# Reading an antibody interface with Nse1

An arginine, set in a loop between a cysteine and a glutamate, marked the site examined here on Non-structural maintenance of chromosomes element 1 (Nse1) from Schizosaccharomyces pombe. Every structure and binding effect described below was computed rather than measured.

Target sequence: MEKERQDGLSDKHKFILQYIMCRTAGVDNEQVRELVQEQYGETATVEDVINELNNSLHNFDFKIKRVQDQLDGRLTLHFQNLSGDPVSQMATPYPPVQIELMRKIIEWIMKCDDYQYSLTTLQIQKLSRKEMGLAPSVIESHLHTFERDGWLRQREGIWTFTNHALAELDAYLHNEYESNLYECNACREIVIAGYVCDCGYCLHVYCCKHLAHVNCINCNTPWANATVIGRW

Starting antibody Fv: VH: QVQLQQSGPRLVRPSQTLSLTCAISGDSVSDDSVAWSWIRQSPSRGLEWLGRTYYRSKWYDDYAVSVKSRITVNPDTSRNQFTLQLNSVTPEDTALYYCARDQYFDWLFPYYFDYWGQGTLVTVSS VL: QSALTQPASVSGSPGQSITISCTGTSSDVGGYNYVSWYQQHPDKAPKVLLYEVSNRPSGVSSRFSGSKSGNTASLTISGLQAEDQADYHCSSYTTSSTYVFGGGTKLTVL

This is the structural model for those sequences.
């Protein structure tokens, strides 16, 4: 039986915490499960270790949150700061112009037409020039910085929030963009990849796939006819 | 270690309001990975889920159809507890009442109740 | 009247296997894989045995297993022991964001 340190965390708990903290974009739940089993034995669970870590982190306004991917359902663990303005705090190492660009990109994603919740590189460049006077090459540099730091992801030049960004920005998006939000009726999380029925019932892609119903439960219309949210 | 401690009156007269409290230790009522439920048990109906409250960027509640017109479940973040209010009770509301935590680690709400209060037998009679 | 149907009682001898059924509809057991099973000893709160049809939480014996076919879920207890004598409850999540329970099954170990 290992004696706990004065801070309430064993060396094994600190190792797991450091592993998660060093991976800003989140860490796969299965990788953490394997690590927990290596450190504590095959009967140890991620849930128990994370609960114990969160009990210690609570006093410092930090938390480890498990997030489900909206497309494939993969679970990832994310280290969160629960205090203050999440945009300003997350963007603290950036110059003021990059902080303002991040706020604008959030706005443009949340207000984009046709339920896309994503922007092409060209769309960001045009909006940045119109609203901020920034050159296209400056935008490309800033986007790669935001991608490297785990705030935005792209596929074929189409940019949107990472799961880490959604977790960190959750309160901010609800407060500032409530009228632009869709929430999943299965799990109550924000939807940027999913379906919305004409009746307003909304599901993530993964939630829709794993409910055993082919029709919307609210209005009985086939999900095949629903409006697609996001570009995926 | 999560513990749920119940309190409240054990005898309520018909037409009055049944009020029970569940105090939480080892977790927060605003924990956004769980929900907080009331469940009752009687010989005639077995276990019956009544309703829940939970926080997901804002507060939500869900109630069983059978009691929806009479029930309220409220969080109290300052005392770290949640309460059951069941209005206009009748002898049919006589039951053993439990509070419980609804825990999940899967996106599809693999709803099961991992921690339960000790139970409060409430009798509704004149 | 419970939303899910369970037999009122079952019995078995030590070492036998027994199965308890839980039948619902396409709006609960048939529509989702969110069936849970609870064991309840006299004067105690229920304790979860299985969730998501067949998953065991930490600390639950591998003698407890679960399955589902159509609208019917099943709990199987193998190697029956005296301490398994208890009430067993099934539950399911529903399309209305609610829970429903079965009426319970009293297991007697002979």
């Amino acid at each position: 039986m290992e004696k706990e340190r004065q801070d309430g965390l064993s060396d094994k708990h600190k190792f797991i915490l450091q592993y998660i903290m060093c991976r800003t974009a989140g860490v796969d739940n299965e990788q953490v499960r394997e690590l927990v089993q290596e450190q504590y034995g095959e009967t140890a669970t991620v849930e128990d270790v994370i609960n114990e870590l969160n009990n210690s982190l609570h006093n410092f306004d930090f938390k480890i949150k498990r997030v489900q991917d909206q497309l494939d359902g993969r679970l990832t663990l994310h280290f969160q700061n629960l205090s203050g303005d999440p945009v300003s705090q997350m963007a603290t190492p950036y110059p003021p112009v990059q902080i303002e660009l991040m706020r604008k990109i959030i706005e443009w994603i949340m207000k984009c037409d046709d339920y896309q919740y994503s922007l092409t590189t060209l769309q960001i460049q045009k909006l940045s020039r119109k609203e901020m006077g920034l050159a296209p090459s400056v935008i490309e540099s800033h986007l790669h910085t935001f991608e490297r730091d785990g705030w935005l992801r792209q596929r074929e030049g189409i940019w949107t929030f990472t799961n880490h960004a959604l977790a960190e920005l959750d309160a901010y998006l609800h407060n500032e963009y409530e009228s632009n939000l869709y929430e999943c009726n299965a799990c109550r999380e924000i939807v940027i990849a999913g379906y919305v029925c004409d009746c307003g019932y909304c599901l993530h892609v993964y939630c829709c796939k794993h409910l055993a119903h082919v029709n919307c439960i609210n209005c009985n219309t086939p999900w095949a006819n629903a409006t697609v949210i996001g570009r995926w | 270690q999560v513990q749920l401690q119940q309190s409240g009156p054990r005898l309520v007269r018909p037409s009055q309001t049944l009020s029970l409290t569940c105090a939480i230790s080892g977790d927060s009522v605003s924990d956004d990975s769980v929900a907080w439920s009331w469940i009752r048990q009687s010989p005639s109906r077995g276990l019956e889920w009544l309703g829940r409250t939970y926080y997901r960027s804002k507060w939500y509640d869900d109630y069983a159809v059978s009691v929806k017109s009479r029930i309220t479940v409220n969080p109290d973040t300052s005392r770290n507890q949640f309460t059951l209010q069941l209005n206009s009770v009748t002898p049919e509301d006589t039951a053993l009442y439990y509070c419980a935590r609804d825990q999940y680690f899967d996106w599809l709400f693999p709803y099961y109740f991992d921690y339960w209060g000790q139970g409060t037998l409430v009798t509704v009679s004149s | 009247q419970s939303a899910l149907t369970q037999p009122a009682s079952v019995s078995g001898s030590p070492g036998q296997s027994i199965t308890i059924s839980c039948t619902g509809t396409s709006s609960d057991v048939g529509g989702y894989n969110y069936v849970s099973w609870y064991q309840q000893h006299p004067d105690k709160a229920p304790k979860v045995l299985l969730y998501e049809v067949s998953n065991r939480p930490s600390g639950v014996s591998s003698r407890f297993s679960g399955s589902k076919s159509g609208n019917t879920a099943s709990l199987t207890i193998s190697g029956l022991q005296a301490e398994d004598q208890a009430d067993y409850h099934c539950s399911s999540y529903t399309t209305s964001s609610t829970y429903v329970f079965g009426g319970g099954t009293k297991l007697t170990v002979l």

Binder residues carry the label HC (heavy chain) or LC (light chain) and are numbered sequentially along each chain; unlabelled residues belong to Nse1. A script chose the replacements, building each candidate on the best so far, the working design. The starting Fv could not be placed reliably on Nse1.

## Candidate 1

Together, HC p.Val34Tyr and HC p.Pro110Leu were predicted to be neutral for affinity. An aromatic ring entered CDR-H1 and a rigid proline left CDR-H3, but the placement stayed too uncertain for contacts to be read. The starting design was kept.

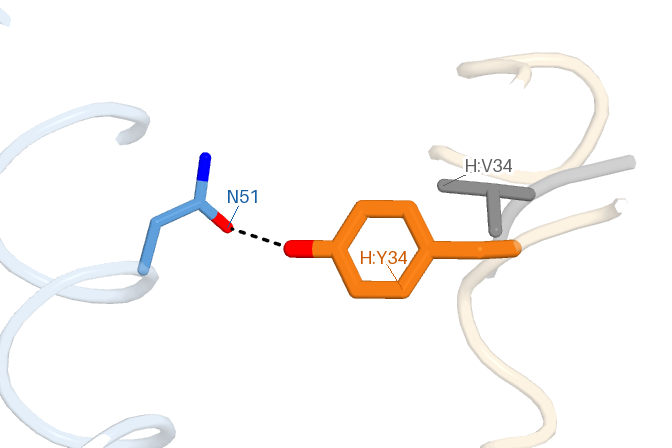
HC p.Val34Tyr is shown with Nse1 Asn51, with the old side chain gray, the new one orange and the target blue. Each close-up shows one of several predicted models, with close polar atoms joined by dashes; the description keeps to bonds found in a majority of the models.

## Candidate 2

HC p.Asp32Glu, HC p.Phe105Trp and LC p.Ser26Arg appeared to leave predicted binding just as poor. A longer acid, a larger ring and an added positive charge still produced no credible complex, and none was retained.

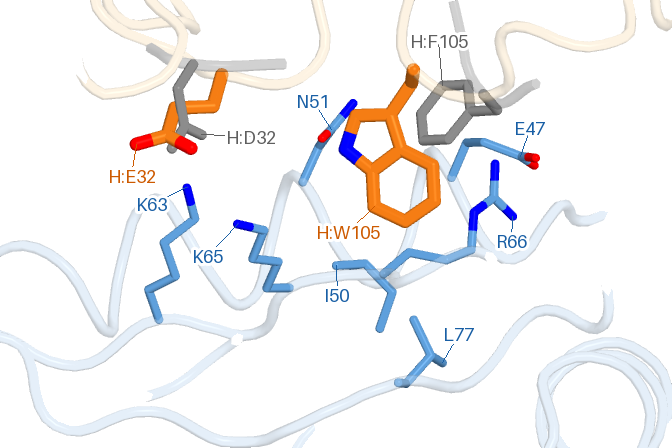
HC p.Phe105Trp and HC p.Asp32Glu are shown with Nse1 residues including Glu47, Lys63 and Arg66.

## Candidate 3

After HC p.Ser28Arg and HC p.Ser57Arg, the modelled interface was plausibly far more stable. With the serines there had been no dependable placement. Now HC Arg28 in CDR-H1 rested against His58, while HC Arg57 in CDR-H2 formed salt bridges with Asp170, Glu183 and Glu189. It also lay against His174 and hydrogen-bonded to that residue and the Arg188 backbone.

A long, positive side chain probably suited this acidic cluster despite nearby Lys65, although neither arginine was tested alone. Both entered the working design.

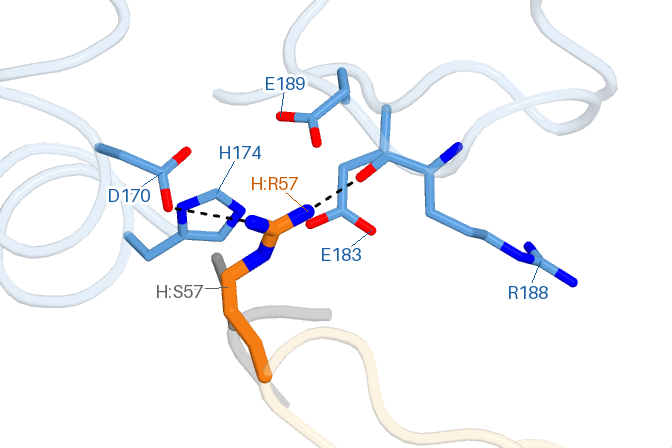
HC p.Ser57Arg is shown with Nse1 Asp170, His174, Glu183, Arg188 and Glu189.

## Candidate 4

The HC p.Ser33Glu and HC p.Trp107Ala replacements were roughly neutral for predicted affinity. HC Glu33 formed a salt bridge with Arg66, where serine had lacked a lasting partner. In CDR-H3, HC Trp107 had leaned on Arg66, Gln68 and Leu75; as the binder shifted, alanine met Ala186 and Arg188 instead, making a backbone hydrogen bond to Ala186. Gains and losses may have cancelled, and the pair was set aside.

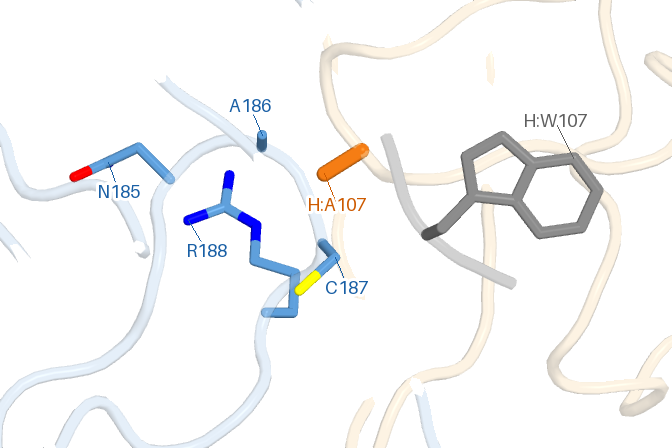
HC p.Trp107Ala is shown with Nse1 Asn185 through Arg188, with the old binder overlaid on the new pose.

## Candidate 5

HC p.Trp107Ala with LC p.Tyr34Phe appeared to improve predicted binding. Alanine gave up the tryptophan's packing and only grazed Leu75. In CDR-L1, LC Phe34 kept the tyrosine's contact with Leu211 and added His210.

Losing the hydroxyl may have suited that partly nonpolar patch, and a slimmer CDR-H3 may have settled more easily, but the contributions were not separated. Both were carried forward.

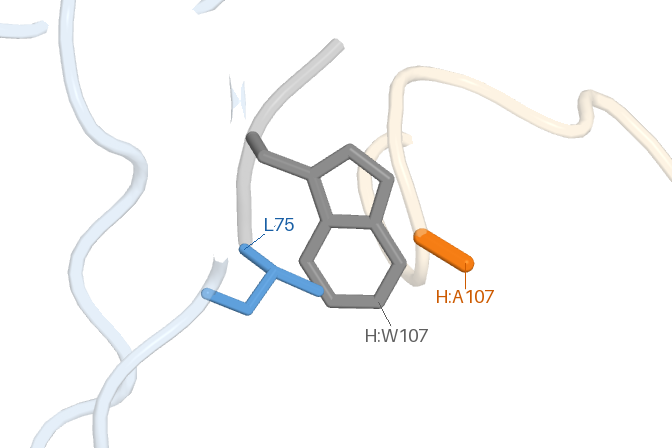
HC p.Trp107Ala is shown with Nse1 Leu75, with the old binder overlaid on the new pose.

## Candidate 6

After HC p.Asp31Ser, HC p.Val34Tyr and LC p.Arg56Lys, the modelled interface was plausibly as stable as before. In a shifted pose, HC Ser31 hydrogen-bonded to Asn51, which aspartate had only brushed. Unlike valine, HC Tyr34 reached Asn51 and hydrogen-bonded to Asp48. LC position 56 stayed disengaged. Exposed hydrogen bonds compete with water, which may have limited their value. Nothing was retained.

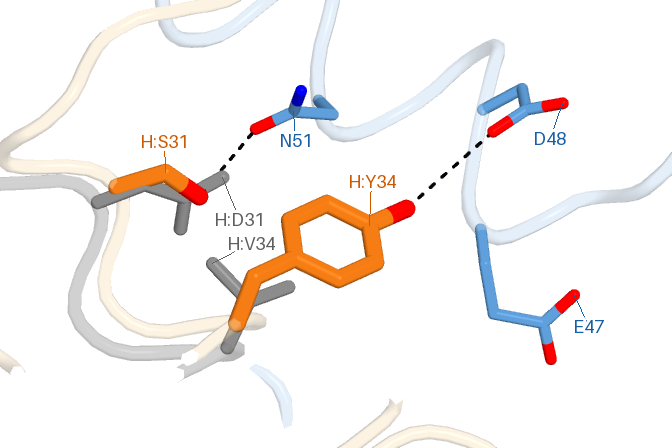
HC p.Val34Tyr and HC p.Asp31Ser are shown with Nse1 Glu47, Asp48 and Asn51.

## Candidate 7

HC p.Tyr104Gly and HC p.Leu108Ser were computed to be about neutral for affinity. Glycine lost the tyrosine's packing and hydrogen bond at Ala186, while serine, like leucine, only skimmed the surface around Leu75. New contacts elsewhere, including HC Phe105 against Arg188, may have compensated. The working design stood.

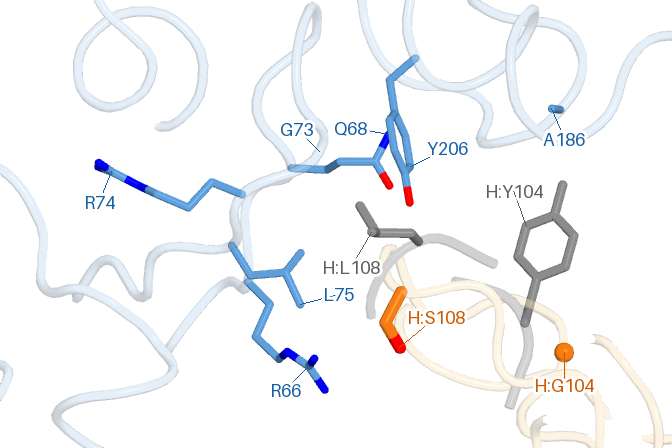
HC p.Leu108Ser and HC p.Tyr104Gly are shown with Nse1 residues including Arg66, Leu75 and Ala186.

## Candidate 8

HC p.Leu108Ala appeared to have little effect on predicted binding. Leucine had just reached Leu75 and Tyr206; alanine settled against Leu75 as the binder moved. HC Asp106 gained a hydrogen bond to Gln68, but HC Phe109 left Cys207. The leucine's bulk seemed dispensable, though the replacement was not adopted.

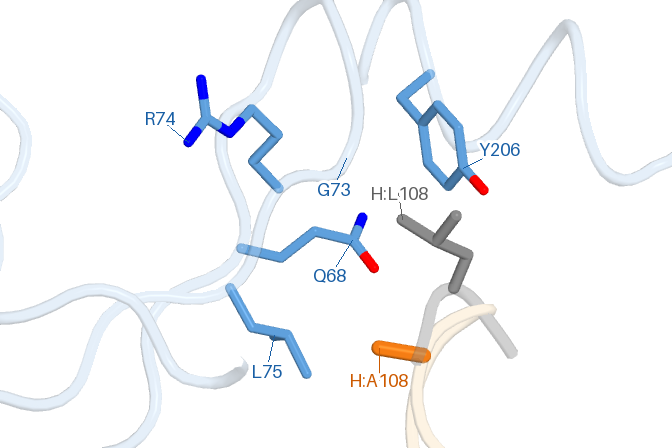
HC p.Leu108Ala is shown with Nse1 residues including Gln68, Leu75 and Tyr206.

## Candidate 9

With HC p.Arg101Tyr and HC p.Tyr104Gln, the computed interface was plausibly about as stable. HC position 101 had no consistent partner in either form. As the pose moved, HC Gln104 exchanged the tyrosine's Ala186 contacts for hydrogen bonds to Glu47 and, through its backbone, Arg66. This looked like an even trade, and neither replacement was kept.

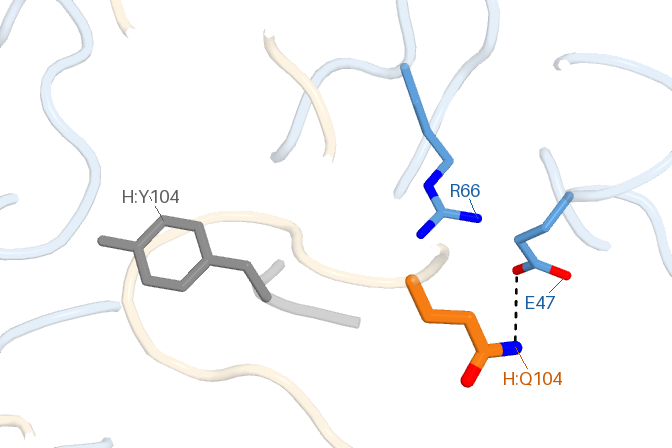
HC p.Tyr104Gln is shown with Nse1 Glu47 and Arg66, with the old binder overlaid on the new pose.

## Candidate 10

HC p.Phe105Ile, HC p.Asp106Ala and HC p.Leu108Ala together enhanced predicted affinity. HC Ile105 lay against Glu47, whereas phenylalanine had only grazed Cys187. HC Asp106 had held a negative charge near Glu47; its uncharged successor merely brushed Leu75. HC Ala108 now nestled against Cys187.

Relief of charge repulsion was a reasonable explanation, though it was not isolated. Since HC p.Leu108Ala alone had been neutral, the gain probably required at least one of the other changes. All three joined the working design.

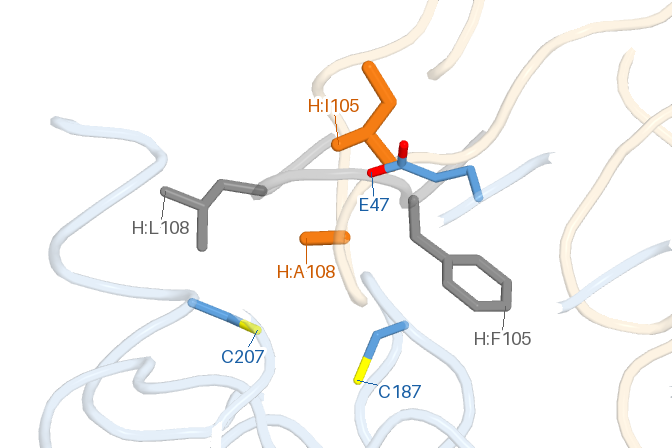
HC p.Leu108Ala and HC p.Phe105Ile are shown with Nse1 Glu47, Cys187 and Cys207, with the old binder overlaid on the new pose.

## Candidate 11

HC p.Asp31Ser, HC p.Gln103Arg and HC p.Ala107Pro appeared to leave modelled binding much the same. HC position 31 remained marginal at Asn51. HC Arg103 turned a hydrogen bond with Asp48 into a salt bridge, and HC Pro107 added Leu75 to the alanine's Gln68 contact. These seemingly favorable contacts did not explain the flat result, and the candidate was dropped.

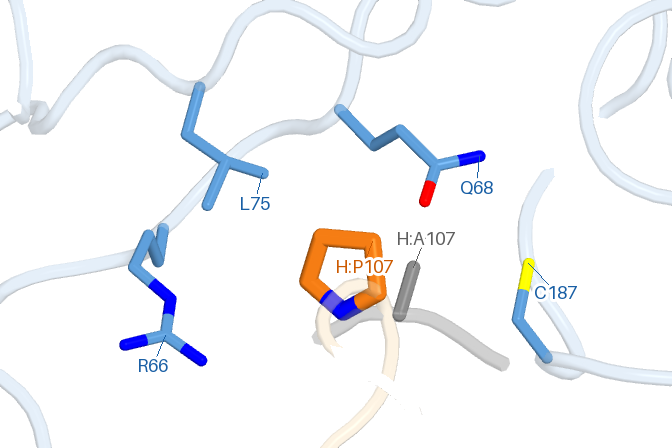
HC p.Ala107Pro is shown with Nse1 Arg66, Gln68, Leu75 and Cys187.

## Candidate 12

After HC p.Val34Tyr alone, the predicted interface was plausibly as stable as before. Tyrosine rested on Asn51, where valine had made no lasting contact, but HC Phe109 came away from His210 and Leu211. Packing gained in one loop may have been paid for in another, and valine stayed.

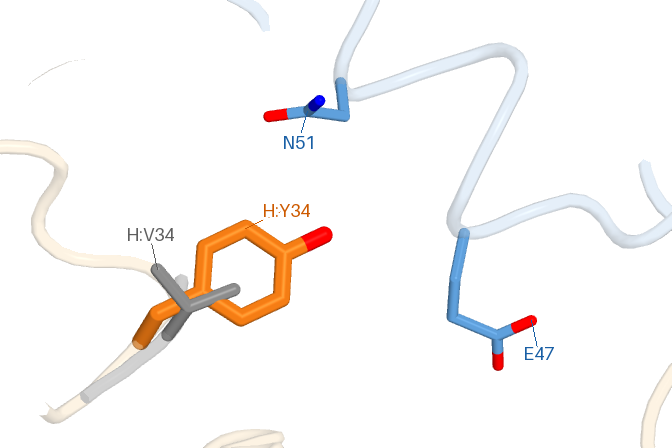
HC p.Val34Tyr is shown with Nse1 Glu47 and Asn51.

## Candidate 13

Combining HC p.Val34Tyr with HC p.Gln103Arg was essentially neutral for computed affinity. The binder shifted and both side chains converged on Glu47. Tyrosine supplied packing and a hydrogen bond that valine had lacked, while arginine formed a salt bridge in place of the glutamine's bond to Asp48. HC Phe109 lost Leu211, perhaps offsetting these gains. The working design was unchanged.

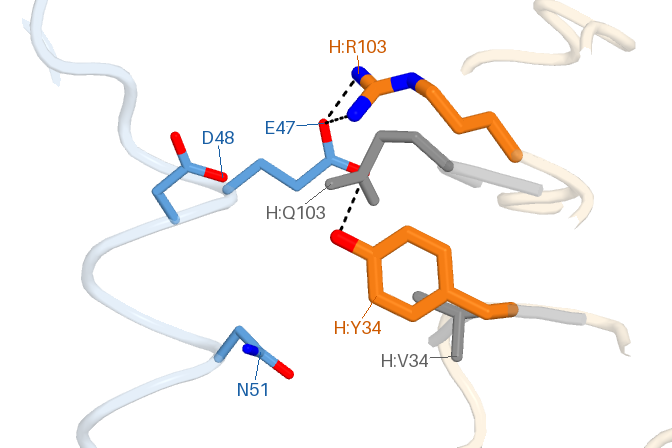
HC p.Gln103Arg and HC p.Val34Tyr are shown with Nse1 Glu47, Asp48 and Asn51.

## Candidate 14

HC p.Arg28Gln, HC p.Asp31Ser and LC p.Tyr32Gln appeared to make little difference to predicted binding. In a shifted pose, HC position 28 moved from His58 to Asn55, and HC position 31 still only skimmed Asn51. LC Gln32 kept faint contact where tyrosine had pressed against Leu211 and hydrogen-bonded to His213. New packing elsewhere, including HC Tyr54 on Arg188, may have compensated. The result hinted that HC Arg28 was replaceable, but nothing was carried forward.

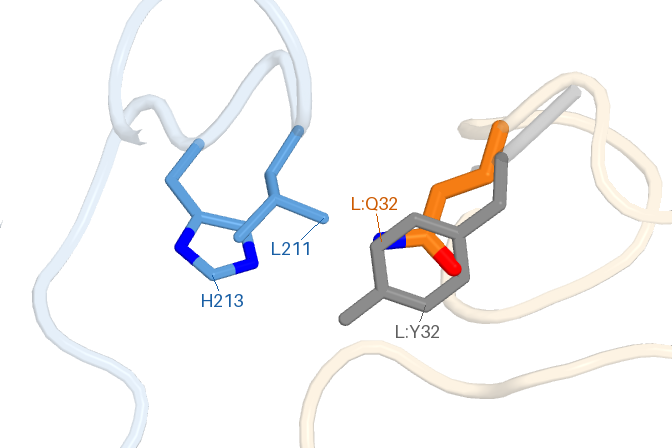
LC p.Tyr32Gln is shown with Nse1 Leu211 and His213.

## The resulting design and its lessons

Candidate 10 was the best overall, carrying HC p.Ser28Arg, HC p.Ser57Arg, HC p.Phe105Ile, HC p.Asp106Ala, HC p.Trp107Ala, HC p.Leu108Ala and LC p.Tyr34Phe. Its predicted binding was far better than that of the start, with moderate confidence in the interface.

Final sequence: VH: QVQLQQSGPRLVRPSQTLSLTCAISGDRVSDDSVAWSWIRQSPSRGLEWLGRTYYRRKWYDDYAVSVKSRITVNPDTSRNQFTLQLNSVTPEDTALYYCARDQYIAAAFPYYFDYWGQGTLVTVSS VL: QSALTQPASVSGSPGQSITISCTGTSSDVGGYNFVSWYQQHPDKAPKVLLYEVSNRPSGVSSRFSGSKSGNTASLTISGLQAEDQADYHCSSYTTSSTYVFGGGTKLTVL

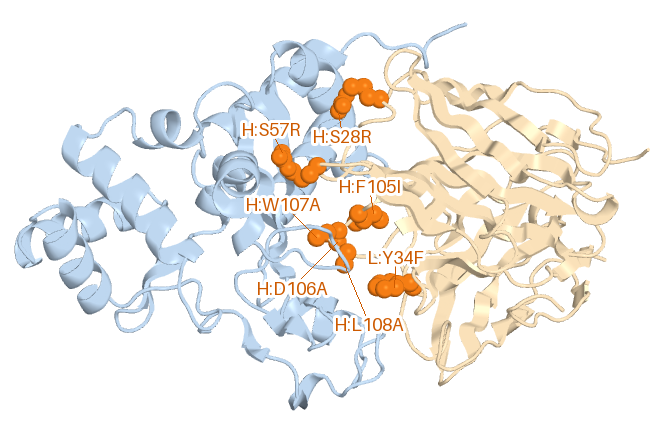
The final complex is shown with Nse1 pale blue, the binder pale orange and side chains that differ from the start as orange spheres.

The predictions favored arginine at HC position 57, facing the acidic patch around Asp170 and resting on His174; it arrived with HC Arg28, which met His58. In CDR-H3 they favored a compact, uncharged stretch, with isoleucine at HC position 105 and alanines at 106 to 108. Aromatic rings covered the region from His210 to His213 through HC Phe109, LC Phe34 and LC Tyr32, though the last seemed replaceable. Further modelled support came from HC Asp32 pairing with Lys63, HC Gln103 bonding to Asp48, and HC Arg56 and HC Tyr60 lying against Arg188, the site's loop arginine.

The models suggested avoiding an acid beside Glu47 and needless bulk in the middle of CDR-H3, although both lessons rested on grouped replacements. Adding contacts to Glu47, Asp48 or Asn51 from HC positions 31, 34 or 103 brought no predicted advantage.